Editing a minibinder against bacterial S-adenosylmethionine decarboxylase proenzyme

The target is bacterial S-adenosylmethionine decarboxylase proenzyme.

Target sequence: MSIGIHVLGELYGIDRQTLSYVENIEPRIWKVVQECHLNVLTSAFHQFQPVGVTGFFLLAESHLSLHTWPEKSCLALDVFSCGSAEQAVRAFDAIVRELAPTEVDRRILDRGRLWTSRAVSSSAPYRVVGEACGRS

Starting binder: NLILRAQKRGLKKAKRAYAALGIEHEELETLIHRMGSVVKNYATASAGMRRYFTKKFKKIYRKAMRIVRRLQ

Folding the sequences together gives this model.
């Protein structure tokens, strides 16, 4: 059983002004969070100069983070839930509907699943060094 | 709406003050754009979101005018 579900994605073709300033994007995300009945513990948003925003919502059983590239009309969205996979997917998709991108790349990752890892060896714990560096 | 009108006056004052400096200042330009976003969004916002925008405008305006004062 996984410890949680991570829904990751890039939203393309969003209006540049929406992505440029905290006061254009934060309220839109708050609206979705409230409509999905998510319990917000805290949130923070940061304004880059001259444009661009990064921010997060810490939720009771999850978190949501985003980062914008107004110059690319792109937003990176990250929704993690340690409770319900449905909750994470629903929140992600509701943000997609709110921001109305023209294209979405979405991936869903299980976190901490034991059954998805084939045992390399069970004699001692170790990490396989260099596997992700493209030595194929 | 008295709050919206005050925000519009404050934005206009900040724009005039910035123009009078006769310089380029990236942070101040960003703050002025953010105030513009607040004014635009406040006009159509719900009561709860109007409180959010009121707080944001005050904070942004205060910071913008602090920068203006320092550069004058």
């Amino acid at each position: 059983m996984s410890i949680g579900i991570h829904v990751l994605g890039e939203l393309y073709g969003i209006d540049r002004q929406t992505l440029s300033y905290v006061e254009n994007i934060e309220p839109r995300i708050w609206k979705v969070v409230q409509e999905c009945h998510l319990n917000v513990l805290t949130s923070a948003f940061h304004q880059f100069q001259p444009v661009g925003v990064t921010g997060f919502f810490l939720l009771a059983e999850s978190h949501l983070s985003l980062h914008t590239w107004p110059e690319k009309s792109c937003l990176a969205l990250d929704v993690f839930s340690c409770g319900s996979a449905e909750q994470a997917v629903r929140a992600f998709d509701a943000i997609v509907r709110e921001l109305a991108p023209t294209e979405v790349d979405r991936r869903i990752l299980d976190r901490g699943r034991l059954w998805t890892s084939r045992a390399v060896s069970s004699s001692a714990p170790y990490r396989v060094v260099g596997e992700a560096c493209g030595r194929s | 709406n008295l709050i919206l009108r005050a925000q519009k006056r404050g934005l206009k004052k900040a724009k005039r003050a910035y123009a009078a400096l006769g310089i380029e200042h990236e942070e101040l330009e960003t703050l002025i754009h953010r105030m513009g976003s607040v004014v635009k969004n406040y006009a159509t916002a719900s009561a709860g979101m109007r409180r959010y925008f009121t707080k944001k405008f005050k904070k942004i305006y205060r910071k913008a005018m602090r920068i203006v004062r320092r550069l004058q």

All structures here, and all verdicts on how an edit affects binding, are computed rather than measured.

1. Q: What does R34T/Y52W/I60T do to the starting binder? A: Predicted binding is greatly reduced, and the start remains the running best. Binder R34 originally forms a salt bridge with target E23, binder I60 rests against that glutamate, and binder Y52 hydrogen-bonds to target E26. The variant cannot be placed reliably on the target. Losing the positive charge and the tyrosine hydroxyl may leave both glutamates short of partners.

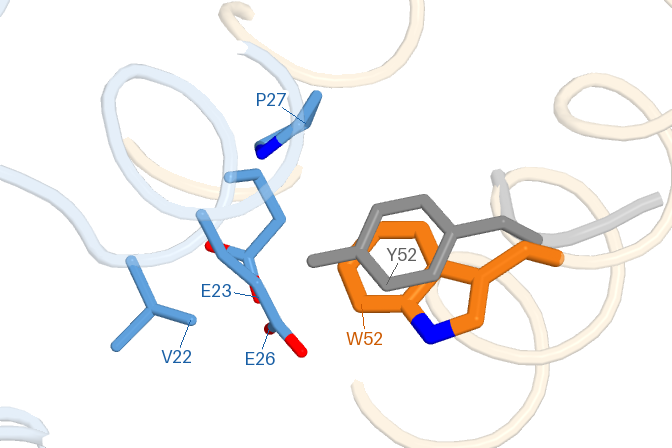
Binder Y52W is overlaid on the earlier pose, with the old side chain gray, the new one orange, and target V22, E23, E26 and P27 blue. Dashes in these pictures mark polar contacts in a single prediction; the text follows the consensus of the predictions, so the two can differ.

2. Q: How does the binder fare with E26L/H33N/K55R? A: Predicted binding is improved, and this variant becomes the running best. Binder L26 lies against target Q49 and P50 as the glutamate did, binder N33 keeps the contact with target Y21, and binder position 55 has no steady contact either way. Leucine plausibly suits the nonpolar proline ring better, although no edit is isolated. The gain comes despite losses elsewhere, including binder T30's hydrogen bond to the target P50 backbone and binder K56's salt bridge to target E23.

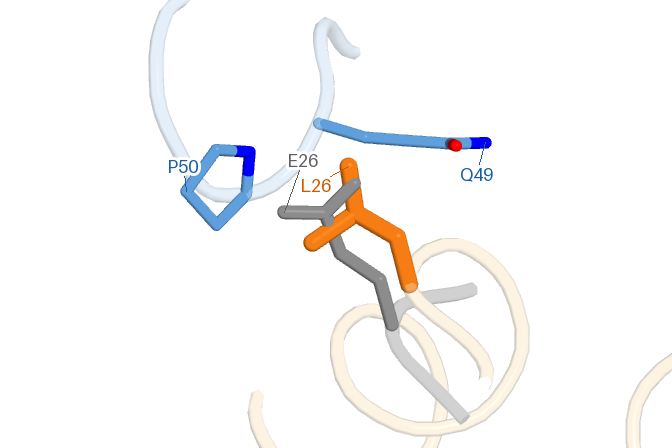
Binder E26L is shown with target Q49 and P50.

3. Q: What follows from adding E27D/Y52R/K56I to the running best? A: The modelled interaction gets much weaker, so the edits are dropped. Beforehand, binder E27 touches target Q49, while binder Y52 and K56 engage target E26 through a hydrogen bond and a salt bridge. No dependable pose emerges afterwards. Isoleucine cannot form that bridge, and arginine may be a poor substitute for a ring lying against target P27.

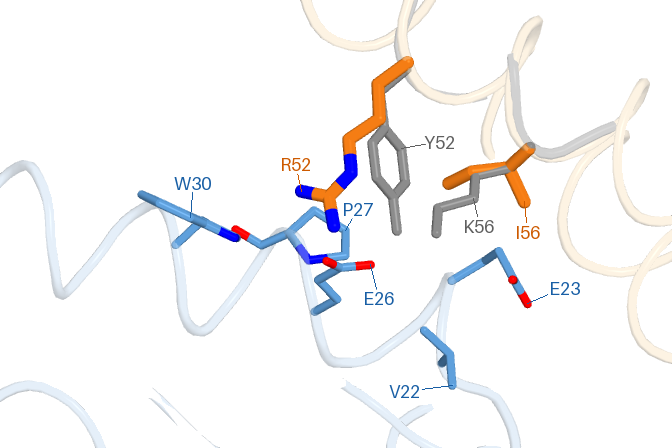
Binder Y52R/K56I is overlaid on the earlier pose beside target V22, E23, E26, P27 and W30.

4. Q: How does the binder respond to S37L/Y52E/I60R? A: The combination is predicted to be severely damaging and is discarded. In the running best, binder S37 hydrogen-bonds to target N24, and binder Y52 to target E26. The variant's placement is uncertain, but leucine lacks the serine hydroxyl, and binder E52 could repel target E26. Any attraction between binder R60 and target E23 appears insufficient to compensate.

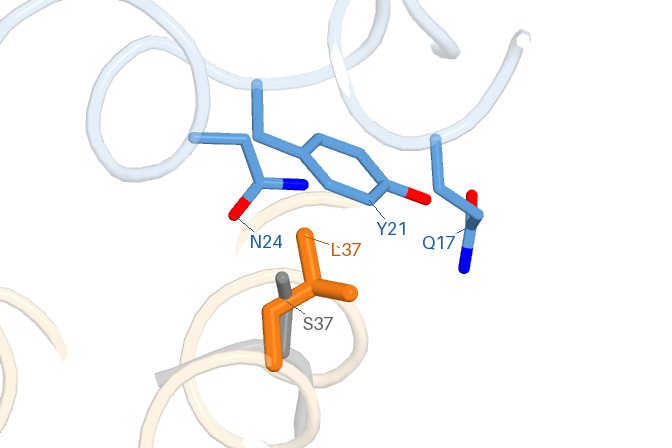
Binder S37L is overlaid on the earlier pose near target Q17, Y21 and N24.

5. Q: What is the effect of binder edits E27L/N41S/F53W? A: Predicted binding falls sharply, and the running best stands. Binder E27 touches target Q49, binder N41 hydrogen-bonds to target N24, and binder F53 lies against target E23. With no trustworthy pose for the variant, the reasons are conjecture: serine may be too short to reach its partner, and tryptophan too large to fit.

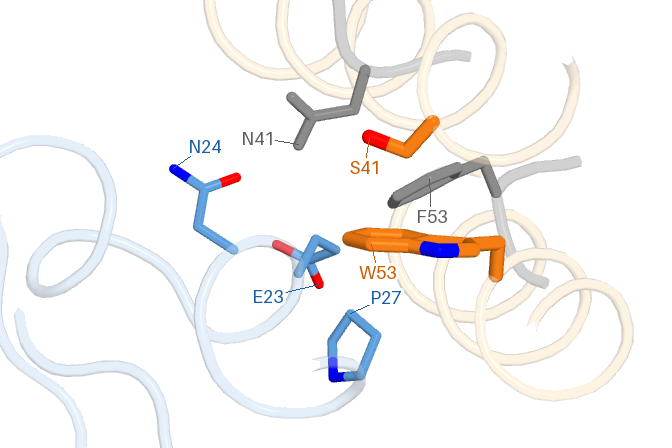
Binder N41S/F53W is overlaid on the earlier pose with target E23, N24 and P27.

6. Q: Where does L26Y/R34A/M49F/F53Y take the binder? A: The modelled interaction becomes far weaker, and none of the edits is kept. Alanine removes the charge that binder R34 offers target E23. Aromatic rings also replace binder L26, by target Q49 and P50, and binder M49, by target P27. Lost charge or added bulk could be responsible, but the new contacts cannot be established.

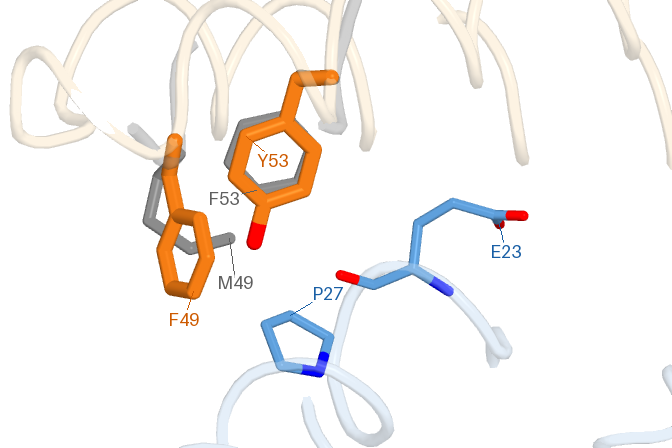
Binder M49F/F53Y is overlaid on the earlier pose beside target E23 and P27.

7. Q: What happens when the binder carries E27S/R34K/K56H? A: Predicted binding is greatly reduced, so the variant is set aside. Binder R34 and K56 form salt bridges with target E23 and E26 respectively, and the arginine also lies along target Y21 and Q47. The variant has no reliable pose. Lysine keeps the charge but may miss the packing of arginine's flat guanidinium group, while a mostly neutral histidine probably serves a glutamate poorly.

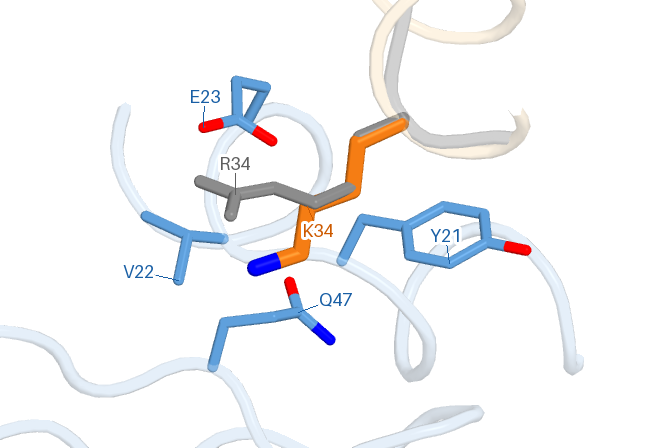
Binder R34K is overlaid on the earlier pose among target Y21, V22, E23 and Q47.

8. Q: How does binder variant L26E/N33H/R55K/A64F compare with the running best? A: Its modelled interaction is much weaker, and it is not retained. Binder E26 touches target P50 but loses leucine's contact with target Q49, binder H33 still meets target Y21, and binder K55 and F64 make no steady target contact. Because this reverses variant 2, it supports the value of those earlier edits as a group, although A64F could do harm of its own.

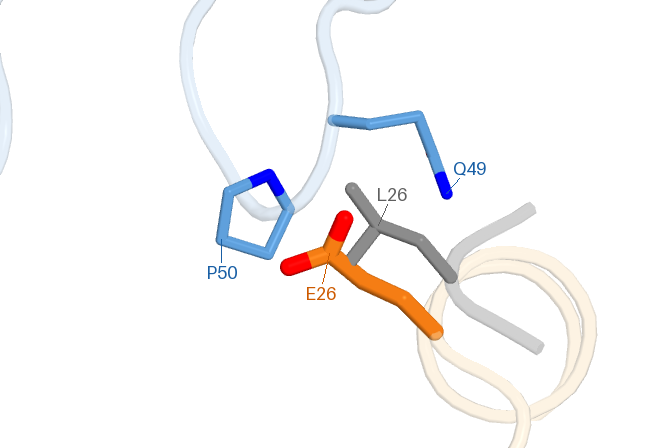
Binder L26E is shown beside target Q49 and P50.

9. Q: What comes of E27Y/R34H/Y52W in the binder? A: These edits are predicted to be highly damaging and are left behind. Histidine is unlikely to sustain binder R34's salt bridge to target E23, and tryptophan lacks the hydroxyl that binder Y52 offers target E26. No convincing pose is available to test either idea, or to show whether binder Y27 still meets target Q49.

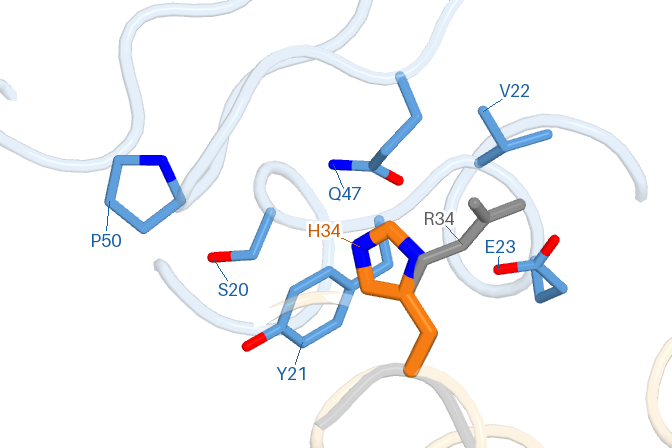
Binder R34H is overlaid on the earlier pose near target Y21, E23, Q47 and their neighbours.

10. Q: How do binder edits L26A/V38I/Y52F turn out? A: Predicted binding drops steeply, leaving the running best in place. Binder A26 only grazes target Q49 and no longer reaches target P50. Binder F52 still touches target E26 but loses the hydrogen bond and the contact with target P27. Around target E23, binder I38 keeps valine's contact, binder R34 gains packing and binder I60 loses it. Both leucine's bulk and tyrosine's hydroxyl may matter, though their effects cannot be separated here.

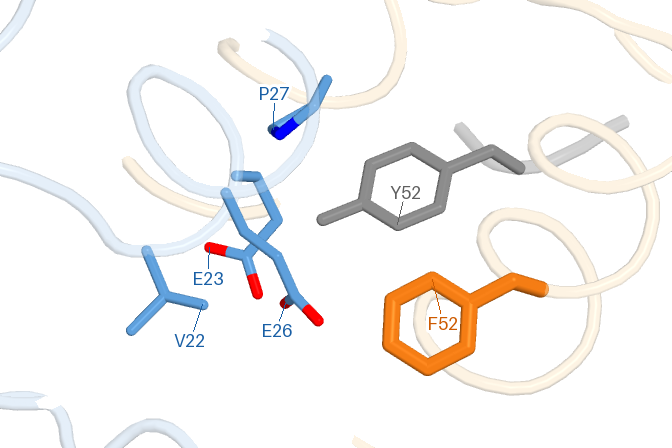
Binder Y52F is shown with target V22, E23, E26 and P27.

11. Q: What does L26I/T30Y/S37Y/F53K mean for the binder? A: The modelled interaction weakens greatly, and the edits are dropped. Binder T30 sits against target Q47, Q49 and P50, while binder S37 touches target Y21 and hydrogen-bonds to target N24. Tyrosines in place of these small residues could hold the helix away from the target, although the variant's pose is too uncertain to confirm it.

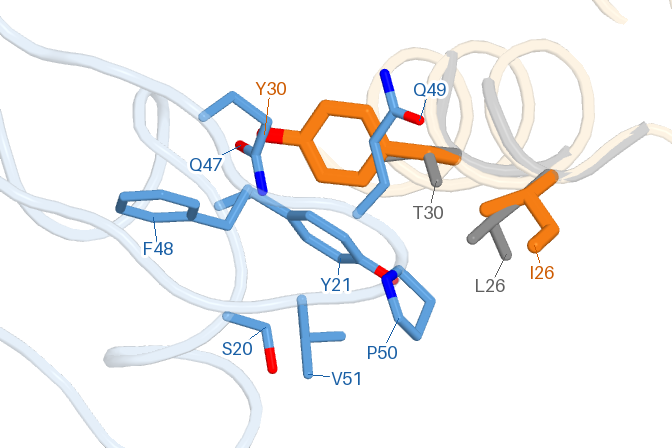
Binder L26I/T30Y is overlaid on the earlier pose near target Y21, Q47, F48, Q49 and P50.

12. Q: How does L26W/E27K/N41Q/Y52Q affect the binder? A: Predicted binding is much reduced, and the running best is unchanged. Binder N41 and Y52 hydrogen-bond to target N24 and E26 respectively. Glutamine can form such bonds too, but it is longer than asparagine and has no ring to lay against target P27. Shape may therefore matter alongside polarity, though the variant yields no dependable contacts.

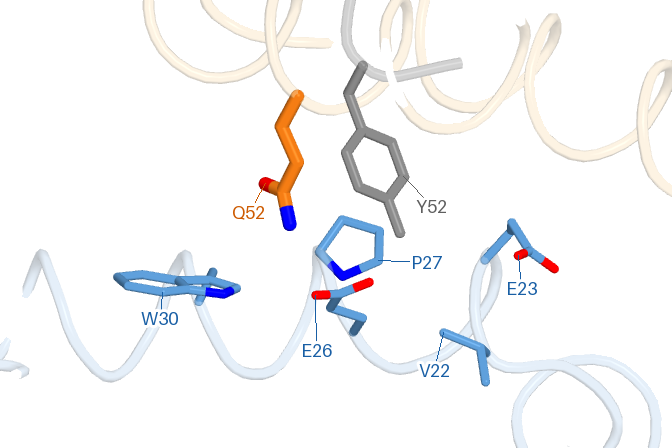
Binder Y52Q is overlaid on the earlier pose with target V22, E23, E26, P27 and W30.

13. Q: What results from binder edits A6K/L26E/N33R/A64F? A: The set is predicted to be very damaging and is discarded. As in variant 8, glutamate replaces the leucine beside target Q49 and P50, again together with A64F. A long arginine also replaces binder N33 next to target Y21, and this time no pose is reliable. Binder A6 and A64 have no steady target contact, so contacts cannot explain any part those edits play.

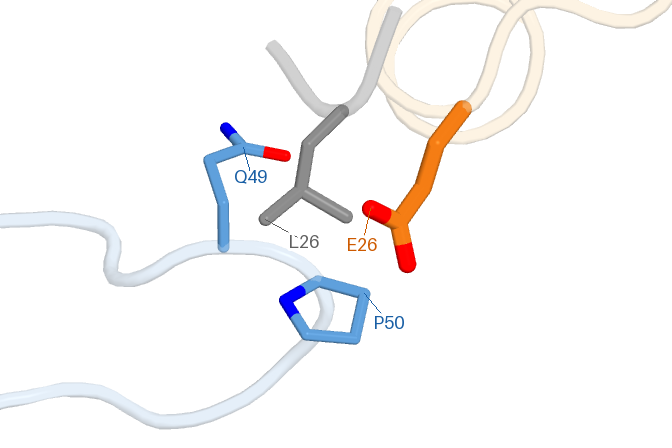
Binder L26E is drawn with target Q49 and P50.

14. Q: How does the binder do with E27F/R34K/F53I? A: A far weaker modelled interaction rules the variant out. The replaced residues touch target Q49, Y21, Q47 and E23, and their successors cannot be positioned with confidence. R34K recurs from variant 7, suggesting that positive charge alone is not enough at this binder position, although other edits accompany it both times.

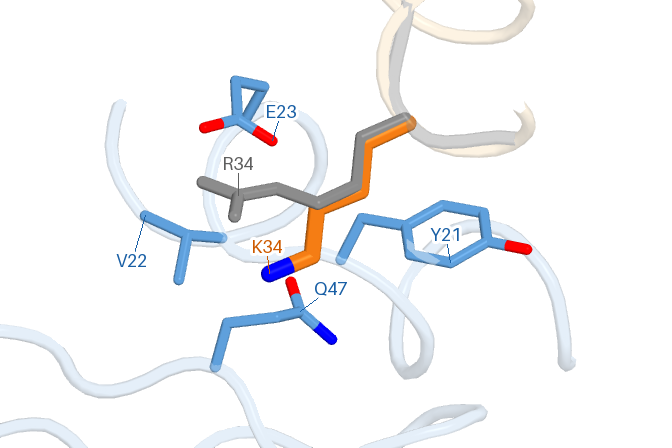
Binder R34K is overlaid on the earlier pose beside target Y21, V22, E23 and Q47.

15. Q: What happens with E29D/S46D/K56R/I67L in the binder? A: The combination is predicted to be advantageous and joins the running best. Binder K56 lies against target E23 while forming a salt bridge with target E26, whereas binder R56 directs both its packing and its salt bridge to target E23. Arginine's broad charged group may pair well with that carboxylate. The other edited positions have no steady target contact before or after, but indirect contributions remain possible.

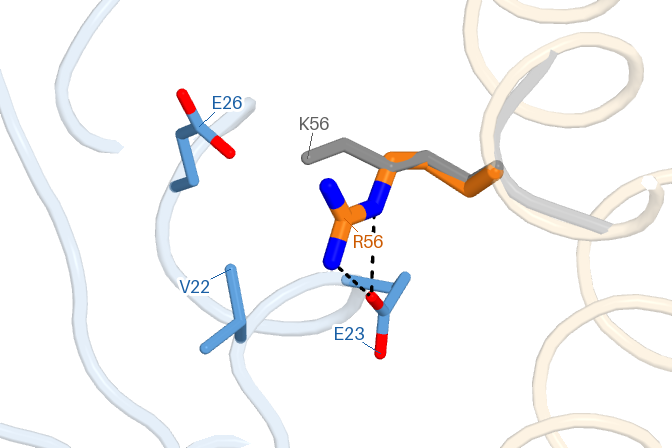
Binder K56R is shown with target V22, E23 and E26.

16. Q: What does L26M/E27R/N33Q/R34Y do to the running best? A: Predicted binding is heavily reduced, and the edits are not kept. Binder L26 and E27 both touch target Q49, and binder N33 and R34 both touch target Y21. The variant has no credible pose. Tyrosine cannot replace arginine's salt bridge to target E23, which is one plausible cause.

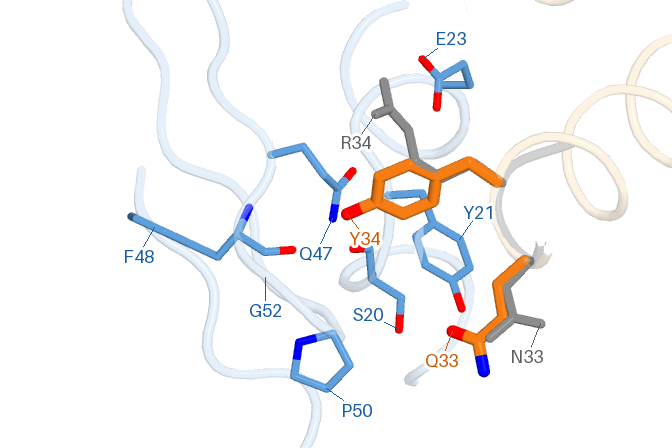
Binder N33Q/R34Y is overlaid on the earlier pose near target Y21, E23, Q47, F48 and P50.

The best design overall is variant 15, which carries E26L/E29D/H33N/S46D/K55R/K56R/I67L relative to the start. Its predicted binding is greatly improved over the starting binder's, and its interface is modelled with confidence.

Final binder: NLILRAQKRGLKKAKRAYAALGIEHLELDTLINRMGSVVKNYATADAGMRRYFTRRFKKIYRKAMRLVRRLQ

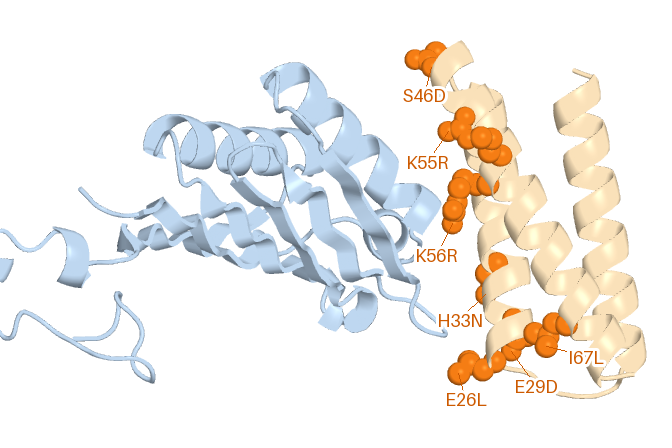
The whole final complex shows the target in pale blue and the binder in pale orange, with side chains that differ from the start as orange spheres.

The predictions favor a binder that meets the target's acidic helix with positive charge and hydrogen-bond donors. Arginines at binder positions 34 and 56 pair with target E23, with nonpolar binder V38 and I60 alongside. Binder Y52 offers a hydroxyl to target E26 and a ring to target P27, which binder M49 also touches. Compact polar side chains at binder positions 33, 37 and 41 serve target Y21 and N24. Near target Q49 and P50, the favored design has leucine at binder position 26, beside binder E27 and a small, hydrogen-bonding T30.

The predictions argue against replacing binder R34 or Y52 even with similar residues, removing the charge at binder position 56, putting glutamate or alanine at binder position 26, or crowding binder positions 30 and 37. Every variant that replaces binder E27 or F53 also fares poorly. Since all edits come in groups, each of these preferences is an inference.